# Nanobody swaps against a probable phosphate transport system regulator from Thermococcaceae

Target sequence: MKRKALEKARNLLRAEGDGVINGMRTLTTEVQRNEYGRMEDLLWEVTNTSEELNNVLIEILLRYQPLASELRFVRSAFNANYDLYRMMRHLSCIEVLLNLHGSEEQRDLVMEAMEIFLPWVTRGVEALVSKREIPVEELPFIEFEFNELWDSYVRTETPYVMGTLVHLEGFFNHTKNLLRSAVYYLLGSKGLEKTPILYIV

Starting nanobody, numbered sequentially along the chain: QVKLEESGGGLVQAGRSLRLSCAASEHIEDALRIGWFRQAPGKERESVAVILNLFGYLSYADSVKGRFTISRDNAKKTLYLQMNSLKPEDTAVYYCAARYRGSEDGDSWGQGTQVTVSS

A model of the two together, with the target as the first chain:
Amino acid sequence: MKRKALEKARNLLRAEGDGVINGMRTLTTEVQRNEYGRMEDLLWEVTNTSEELNNVLIEILLRYQPLASELRFVRSAFNANYDLYRMMRHLSCIEVLLNLHGSEEQRDLVMEAMEIFLPWVTRGVEALVSKREIPVEELPFIEFEFNELWDSYVRTETPYVMGTLVHLEGFFNHTKNLLRSAVYYLLGSKGLEKTPILYIV
Amino acid sequence: QVKLEESGGGLVQAGRSLRLSCAASEHIEDALRIGWFRQAPGKERESVAVILNLFGYLSYADSVKGRFTISRDNAKKTLYLQMNSLKPEDTAVYYCAARYRGSEDGDSWGQGTQVTVSS
């Protein structure tokens, strides 16, 4: 029973993670076509998966009292579930702003951000659902890449571009949290202590 | 650190064409982004054309759209800029730049090649 519940939680986390990745890829397609409208349905799907995952994780805690690596998974899955949901909400908000304005500056910003984030979101999800290793020595580079992106756009006088940048910062912060959860799951508290870049704001 | 070397600049009459090349010491398709920038005398450096490699997205400055084309040859580790219908305001030093994942120091830059467009 405990193994089946843990497997169900892992499958739901995979489905949610794949949903966010699909949202990112869909948004890049929309930007390239300058045609928008898919994010609300994708957000609905991720939200439903997130709620079901929450319920399964609560059931695991209440009925099975997981220990050791199982508890590390459950803790990481609770945190990742929230972060993935928030990331999908940010994508939906960015789509709304793109549909209202859709300037070339705004589209360039979103494409640059997706280029930076997609490999890392993919790695975070795969670490949590398949125990795939994360190149922890490369983690600081995502912060440098985002900081340069921020610096390139922060002086914009266009509210839609600034709003998009702020939502991308939120997405970035949740991506770091996702990676923190993945490192904790794979390597425990000691591994997390040796990963200095993964701060939550 | 990738080494980048531009070539193909020179003096050209307005309305004519030039093709710039940028030879790289590493595979350019592995960069996060790679592109062409330019700096006219007394002005700040500006983006001209950029490739974002993961999604194949091309971005051009408004002033060069329809006239300039960025492209690459991955086997030759070479980036190109085809510049058609050149105008005097295109006169600048043109730089090749690349950003690789894991670069703490930002973009890697070439030494630049001068393009001068006469009236």

All structures and binding effects described here were computed rather than measured.

## CDR3 and the CDR2 face

The first design changed glycine 102 to tyrosine in the binder's CDR3. Under this swap, predicted binding to the target was better. Gly102 had only grazed the target's Phe141, whereas Tyr102 packed against target Trp120, Glu138 and Phe141 and formed a hydrogen bond to Arg123. The ring probably filled a partly aromatic surface that glycine had left uncovered, outweighing the loss of a salt bridge from binder Arg33 to target Glu148. This design became the template for further swaps.

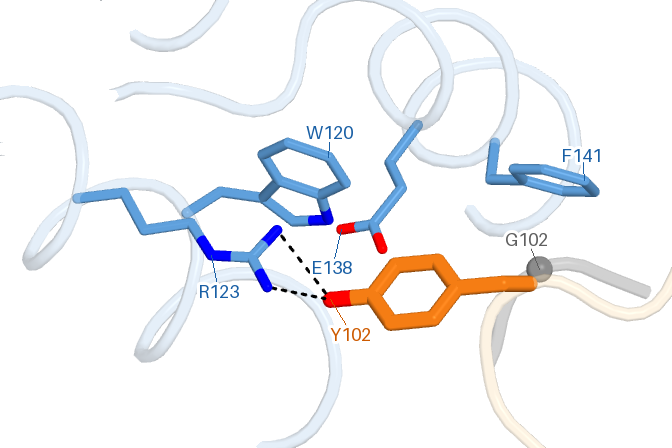
Glycine 102 to tyrosine, with the old residue in gray, the new side chain in orange and target Trp120, Arg123, Glu138 and Phe141 in blue. Only one of the repeated predictions is pictured each time, with dashes for its possible hydrogen bonds; a bond that most other predictions lack is treated as absent in the text.

Three CDR2 swaps were then combined: leucine 54 to aspartate, tyrosine 57 to histidine and serine 59 to lysine. Introduced into the template, they were a major setback for predicted binding, and no reliable complex could be modelled. Leu54 had rested on target Glu115, Leu118 and Pro119, while Tyr57 and Ser59 had both formed hydrogen bonds to target Asp108. An aspartate beside Glu115 would be expected to suffer repulsion, but the damage could not be assigned to any one swap. The template was kept.

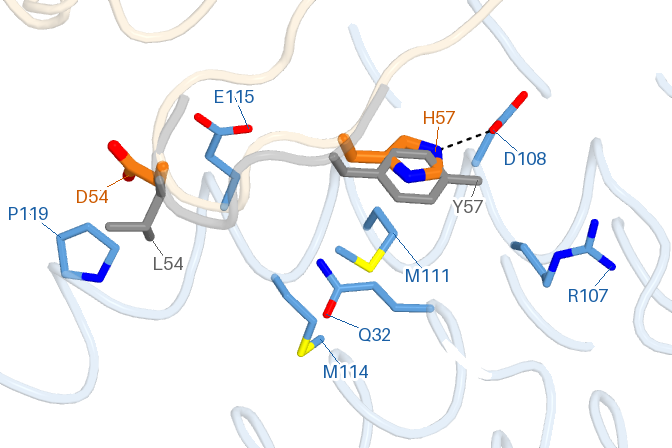
Leucine 54 to aspartate and tyrosine 57 to histidine, with target residues including Asp108, Met111, Glu115 and Pro119.

Back in CDR3, tyrosine 102 was changed to valine. There was reason to expect that this made binding weaker. Val102 still packed on target Glu138 but lost Trp120, Phe141 and the hydrogen bond to Arg123. A short, branched side chain apparently could not span the site, so tyrosine stayed.

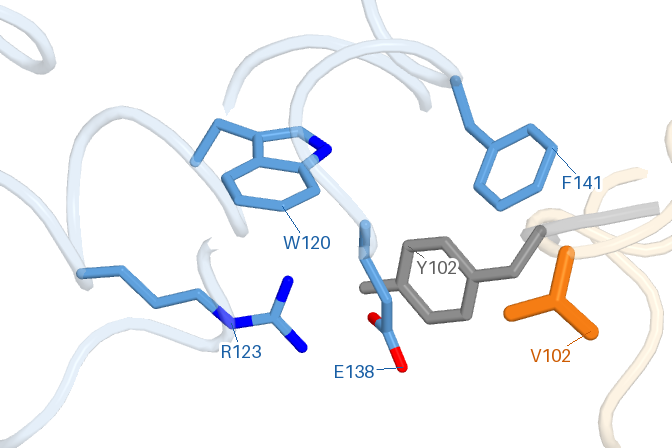
Tyrosine 102 to valine, with target Trp120, Arg123, Glu138 and Phe141.

The next design paired tyrosine 57 to tryptophan in CDR2 with tyrosine 100 to glycine and glutamate 104 to alanine in CDR3. Under these swaps, modelled binding was better. Trp57 preserved the contacts with target Gln32 and Met111 and the hydrogen bond to Asp108, and extended to Val31 and Arg107. Tyr100 had made no stable contact, and Gly100 only brushed target Phe141. The binder's Glu104 had packed on Phe141, while Ala104 lay lightly against target Glu138.

Elsewhere, binder Arg33 gained salt bridges to target Glu145 and Glu148, although Tyr102 slipped off Trp120. Removing a negative charge near this acidic surface may have helped, but the swaps were not separated in this design. All three entered the template.

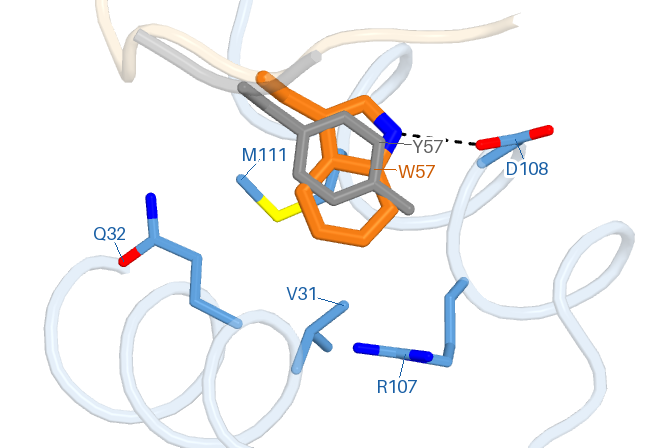
Tyrosine 57 to tryptophan, with target Val31, Gln32, Arg107, Asp108 and Met111.

Serine 103 to threonine followed, again in CDR3. In this binder, the swap was a predicted improvement for binding. Ser103 had formed backbone and side-chain hydrogen bonds to target Glu138, whereas Thr103 merely skimmed Phe141, Phe144 and Glu145, so its own contacts did not explain the gain.

Its neighbours shifted, however. Binder Arg101 recovered an earlier hydrogen bond to the backbone of target Glu115, and Tyr102 returned to Trp120. In exchange, Tyr102 lost its hydrogen bond to Arg123, and binder Arg33 and Arg99 lost salt bridges to Glu145. Threonine's branched side chain may have favored a different seating of the loop. Thr103 was carried forward in the template.

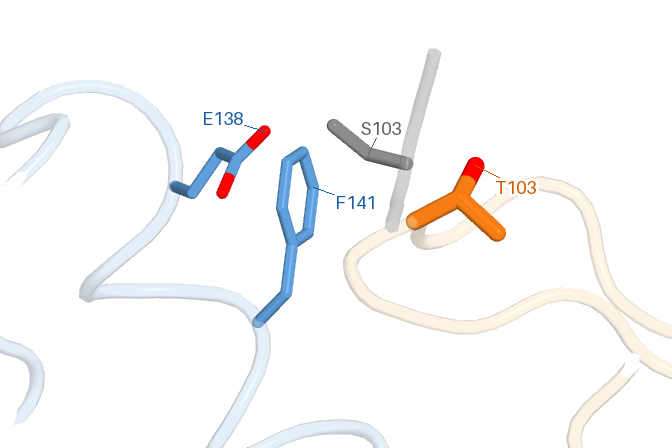
Serine 103 to threonine, with target Glu138 and Phe141.

## CDR2 positions 52 and 57

Leucine 52 was changed to asparagine. The calculations gave reason to expect much weaker binding, and they yielded no dependable pose. Leu52 had packed against target Met111, Glu112 and Glu115. Asparagine is similar in size but polar, and it was probably a poor cover for the methionine and the aliphatic stems of the glutamates. Leucine was retained.

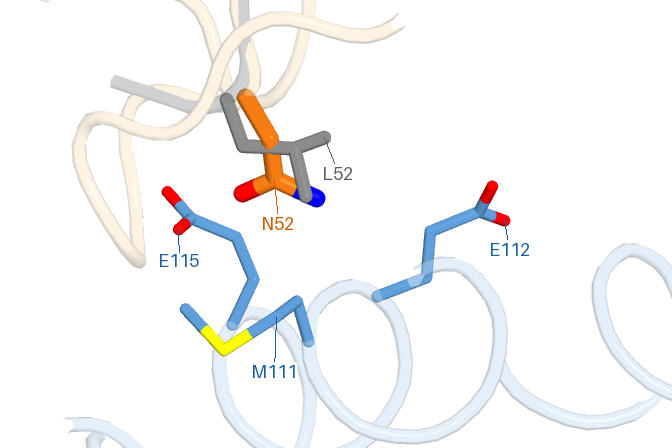
Leucine 52 to asparagine, overlaid on the template's pose, with target Met111, Glu112 and Glu115.

Another design reverted tryptophan 57 to tyrosine. Under this swap, predicted binding was essentially unaffected. Tyr57 gave up target Val31 and Arg107 but kept Gln32, Met111 and the hydrogen bond to Asp108. Binder Ser59 gained a hydrogen bond to Asp108, while Phe55 lost its backbone bond to Gln32. Either aromatic hydrogen-bond donor seemed adequate, which suggested that the earlier three-swap gain owed more to the CDR3 changes. The template kept Trp57.

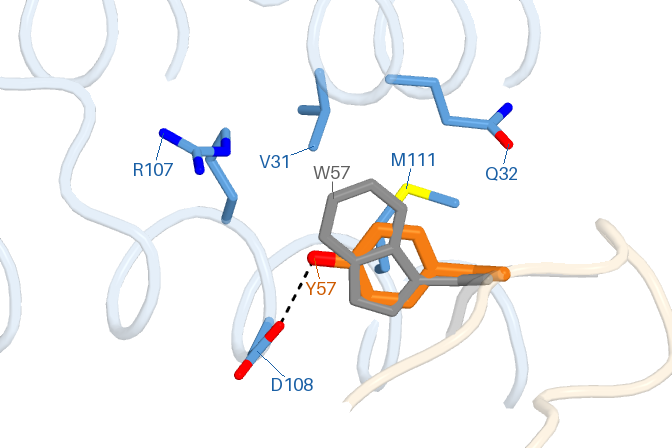
Tryptophan 57 to tyrosine, with target Val31, Gln32, Arg107, Asp108 and Met111.

## The loops around target Glu115

Leucine 32 to lysine in CDR1 was combined with arginine 101 to glycine and tyrosine 102 to phenylalanine in CDR3. Together, these swaps were a setback for computed binding. Lys32 traded leucine's packing on target Glu115 for a salt bridge to Glu145. Arg101 had held Glu115 through packing, a salt bridge and a hydrogen bond to its backbone, whereas Gly101 only grazed target Phe141. Phe102 still covered target Trp120, Arg123 and Glu138 and added Pro119 and Phe141, but lost a backbone hydrogen bond to Glu145.

Binder Phe55 also lost its backbone bond to Glu115. The loosened hold on that glutamate was a plausible cause, although no swap was tested alone, and none was adopted.

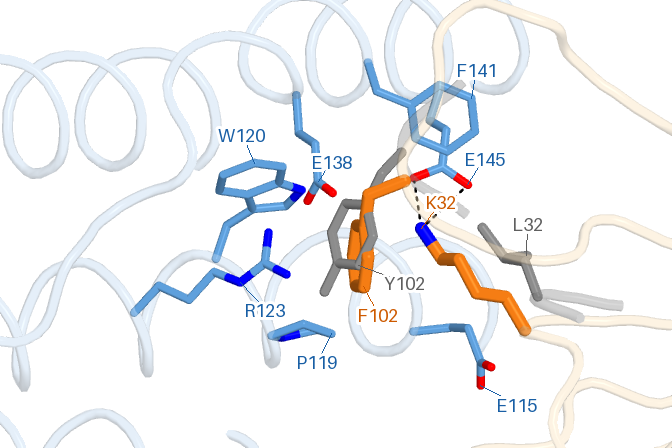
Tyrosine 102 to phenylalanine and leucine 32 to lysine, with target residues including Glu115, Trp120, Arg123 and Glu145.

In CDR2, phenylalanine 55 was changed to lysine. There was reason to expect far weaker binding, and the variant had no credible docked pose. Phe55 had lain against target Thr28, Met111, Met114, Glu115 and Leu118, with backbone hydrogen bonds to Gln32 and Glu115. This patch was largely nonpolar despite the acidic residues around it, and a flexible, charged chain probably could not replace the ring. The template was unchanged.

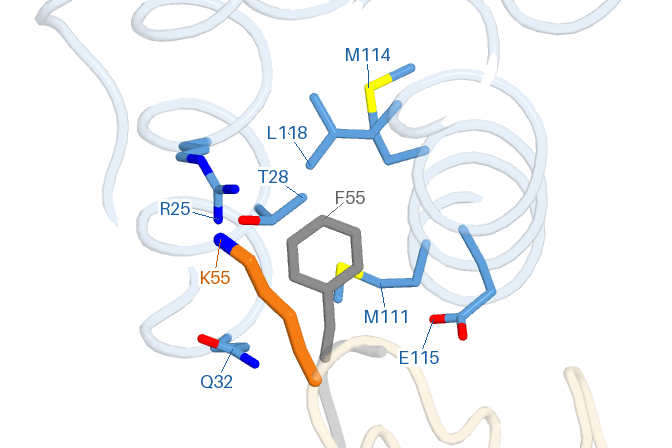
Phenylalanine 55 to lysine, overlaid on the template's pose, with target residues including Thr28, Met111, Met114 and Leu118.

The following design carried leucine 32 to isoleucine, leucine 54 to phenylalanine and glycine 106 to glutamate, one swap in each CDR. Under this combination, predicted binding was much worse. Ile32 made only glancing contact with target Glu115, on which leucine had packed. Phe54 kept Glu115 and Leu118 but exchanged target Pro119 for Arg25. Glu106 packed on target Phe144, where glycine had made no lasting contact, and it added negative charge near an acidic helix. Binder Arg101 and Tyr102 also lost backbone-mediated hydrogen bonds to target Glu115 and Glu145, respectively. Any of the swaps could have contributed, and the design was set aside.

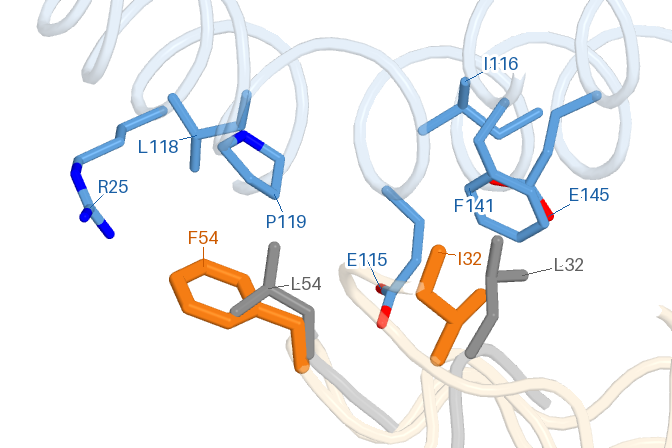
Leucine 54 to phenylalanine and leucine 32 to isoleucine, with target residues including Arg25, Glu115, Leu118 and Pro119.

Phenylalanine 55 to serine was examined next. Introduced into the template, it was a severe setback for modelled binding. Ser55 retained the backbone hydrogen bonds to target Gln32 and Glu115 and added a side-chain bond to Glu115, but all of the ring's packing disappeared. Binder Tyr102 also left target Trp120. Taken with the lysine result, this implied that position 55 needed nonpolar bulk, for which an extra hydrogen bond did not compensate. Phe55 remained.

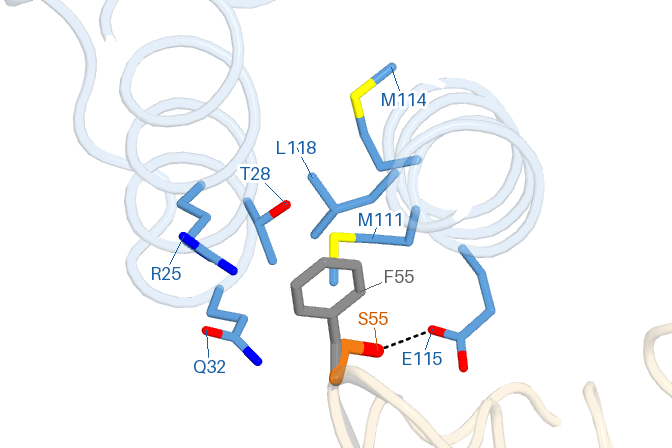
Phenylalanine 55 to serine, with target residues including Gln32, Met111, Met114, Glu115 and Leu118.

Leucine 32 to phenylalanine and leucine 54 to phenylalanine were then joined by arginine 99 to methionine in CDR3. There was reason to expect that these swaps made binding considerably weaker. Phe32 kept target Glu115 and added Ile116, while Phe54 again lost Pro119. Arg99 had packed on target Phe144 and formed a salt bridge to Glu148, but Met99 found no steady partner. Binder Arg33 lost its bridge to Glu148 as well. Both the lost charge pairing and the bulkier rings were possible causes, and the template was left as it was.

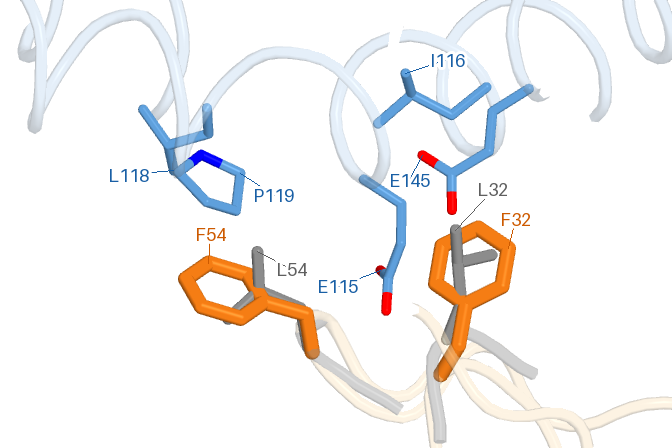
Leucine 54 to phenylalanine and leucine 32 to phenylalanine, with target Glu115, Ile116, Leu118, Pro119 and Glu145.

## CDR2 side chains and the CDR3 tip

Leucine 54 was changed to isoleucine on its own. Under this swap, computed binding was worse. Ile54 kept the backbone hydrogen bond to target Glu115 and the packing on Glu115 and Pro119, but no longer reached Leu118. In CDR3, Arg101 lost its bond to the Glu115 backbone and Tyr102 lost Trp120. Because the two isomers differ only in where they branch, shape appeared to matter here as well as hydrophobicity. Leucine stayed in the template.

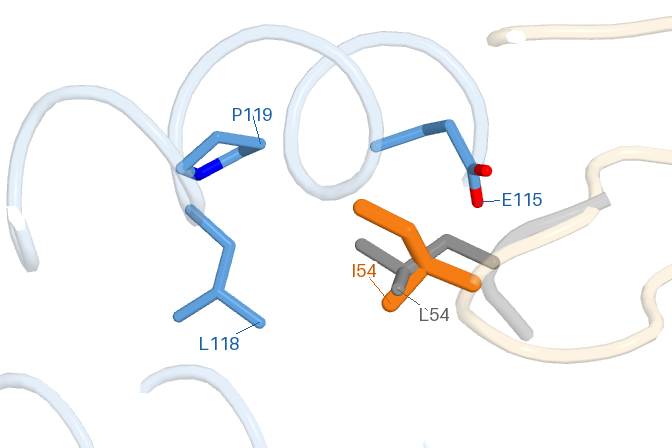
Leucine 54 to isoleucine, with target Glu115, Leu118 and Pro119.

Serine 59 to threonine altered the edge of CDR2. In this binder, it was a predicted setback for binding. Ser59 had touched target Asp108 only lightly, and Thr59 packed against it. Farther away, binder Arg33 and Arg99 gained salt bridges to target Glu145, while Arg101 and Tyr102 lost their hydrogen bonds to Glu115 and Glu145. The added methyl group may have nudged the binder's position, but the local contacts offered no clear explanation. The swap was dropped.

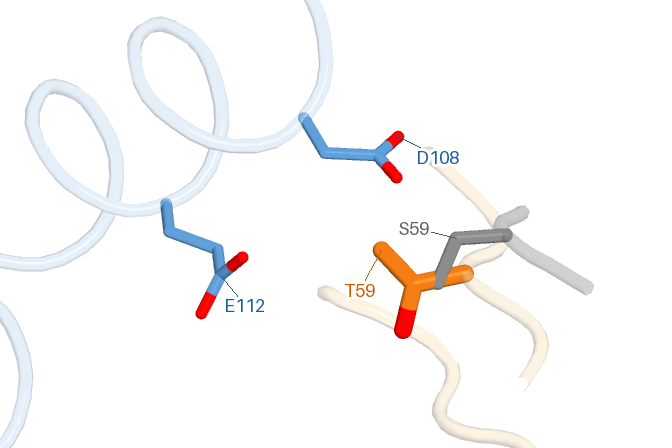
Serine 59 to threonine, with target Asp108 and Glu112.

A further design combined leucine 54 to proline and phenylalanine 55 to arginine with glycine 106 to arginine in CDR3. There was reason to expect much weaker binding, with no convincing placement on the target. Leu54 and Phe55 had both packed on target Leu118 and formed backbone hydrogen bonds to Glu115, whereas Gly106 had had no stable partner. Proline lacks a backbone NH, and arginine would put a charge on the nonpolar patch, so either could have disrupted CDR2. The effect of Arg106 could not be separated, and the template stood.

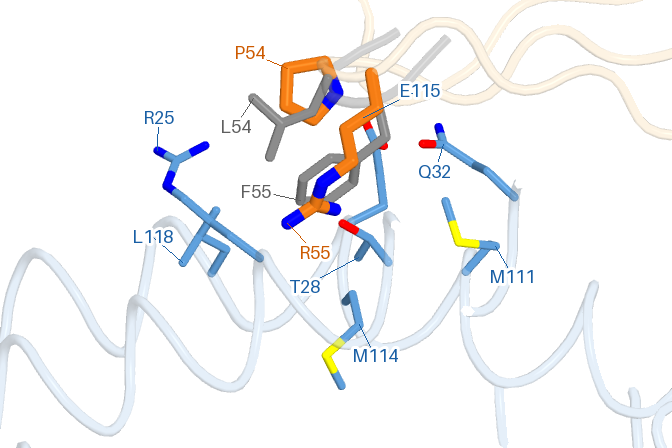
Phenylalanine 55 to arginine and leucine 54 to proline, overlaid on the template's pose, with target residues including Met111, Met114, Glu115 and Leu118.

Tyrosine 102 was also changed to asparagine. Under this swap, predicted binding was far worse. Tyr102 had packed on target Trp120, Arg123 and Glu138 and formed a backbone hydrogen bond to Glu145, whereas Asn102 only brushed Glu138. Binder Arg101 lost its bond to the Glu115 backbone, and Ala104 came off target Phe144. As with glycine and valine, the side chain was probably too small to cover the site, and the swap was not kept.

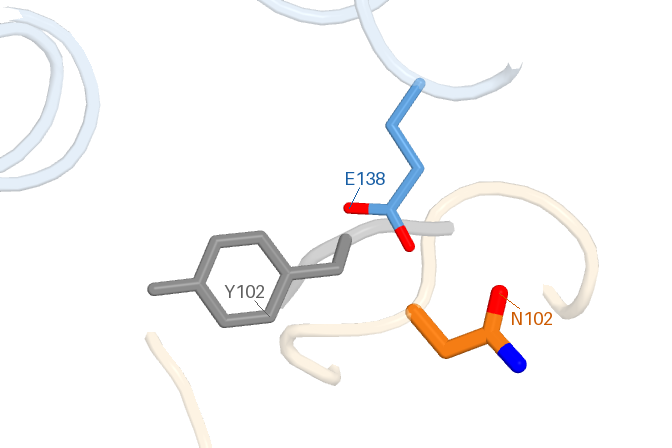
Tyrosine 102 to asparagine, with the template laid onto the variant's pose and target Glu138 drawn.

## The resulting interface

The best design overall was the template completed by serine 103 to threonine, which also carried Trp57, Gly100, Tyr102 and Ala104. It was predicted to bind far better than the starting nanobody, and its interface was modelled with confidence.

Final sequence: QVKLEESGGGLVQAGRSLRLSCAASEHIEDALRIGWFRQAPGKERESVAVILNLFGWLSYADSVKGRFTISRDNAKKTLYLQMNSLKPEDTAVYYCAARGRYTADGDSWGQGTQVTVSS

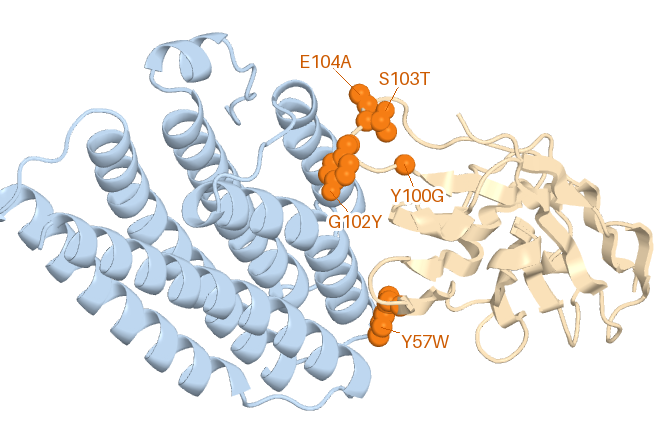
The whole final complex, with the target in pale blue, the binder in pale orange and the side chains that differ from the start as orange spheres.

Against this helical surface, the predictions favored a hydrophobic CDR2 core. Binder Leu52, Leu54 and Phe55 covered the target's Met111, Met114, Leu118 and Pro119, while the loop's backbone formed hydrogen bonds to Glu115. Position 57 accepted either tyrosine or tryptophan beside target Asp108, and position 59 did better with serine than threonine.

In CDR3, the predictions favored a large aromatic residue at 102 against target Trp120, Arg123 and Glu138, with tyrosine the best supported, followed by threonine at 103. Gly100 and Ala104 were supported only as part of a combination. Binder Arg33 and Arg99 paired with target Glu148, and Arg101 with Glu115, although their individual contributions were not isolated.

The changes to avoid, on these predictions, were polar or charged side chains at 52 and 55, small ones at 102, and even a modest reshaping of Leu54. Extra salt bridges to target Glu145 appeared in several designs predicted to bind less well, so added charge pairing seemed a poor substitute for well-fitted nonpolar packing.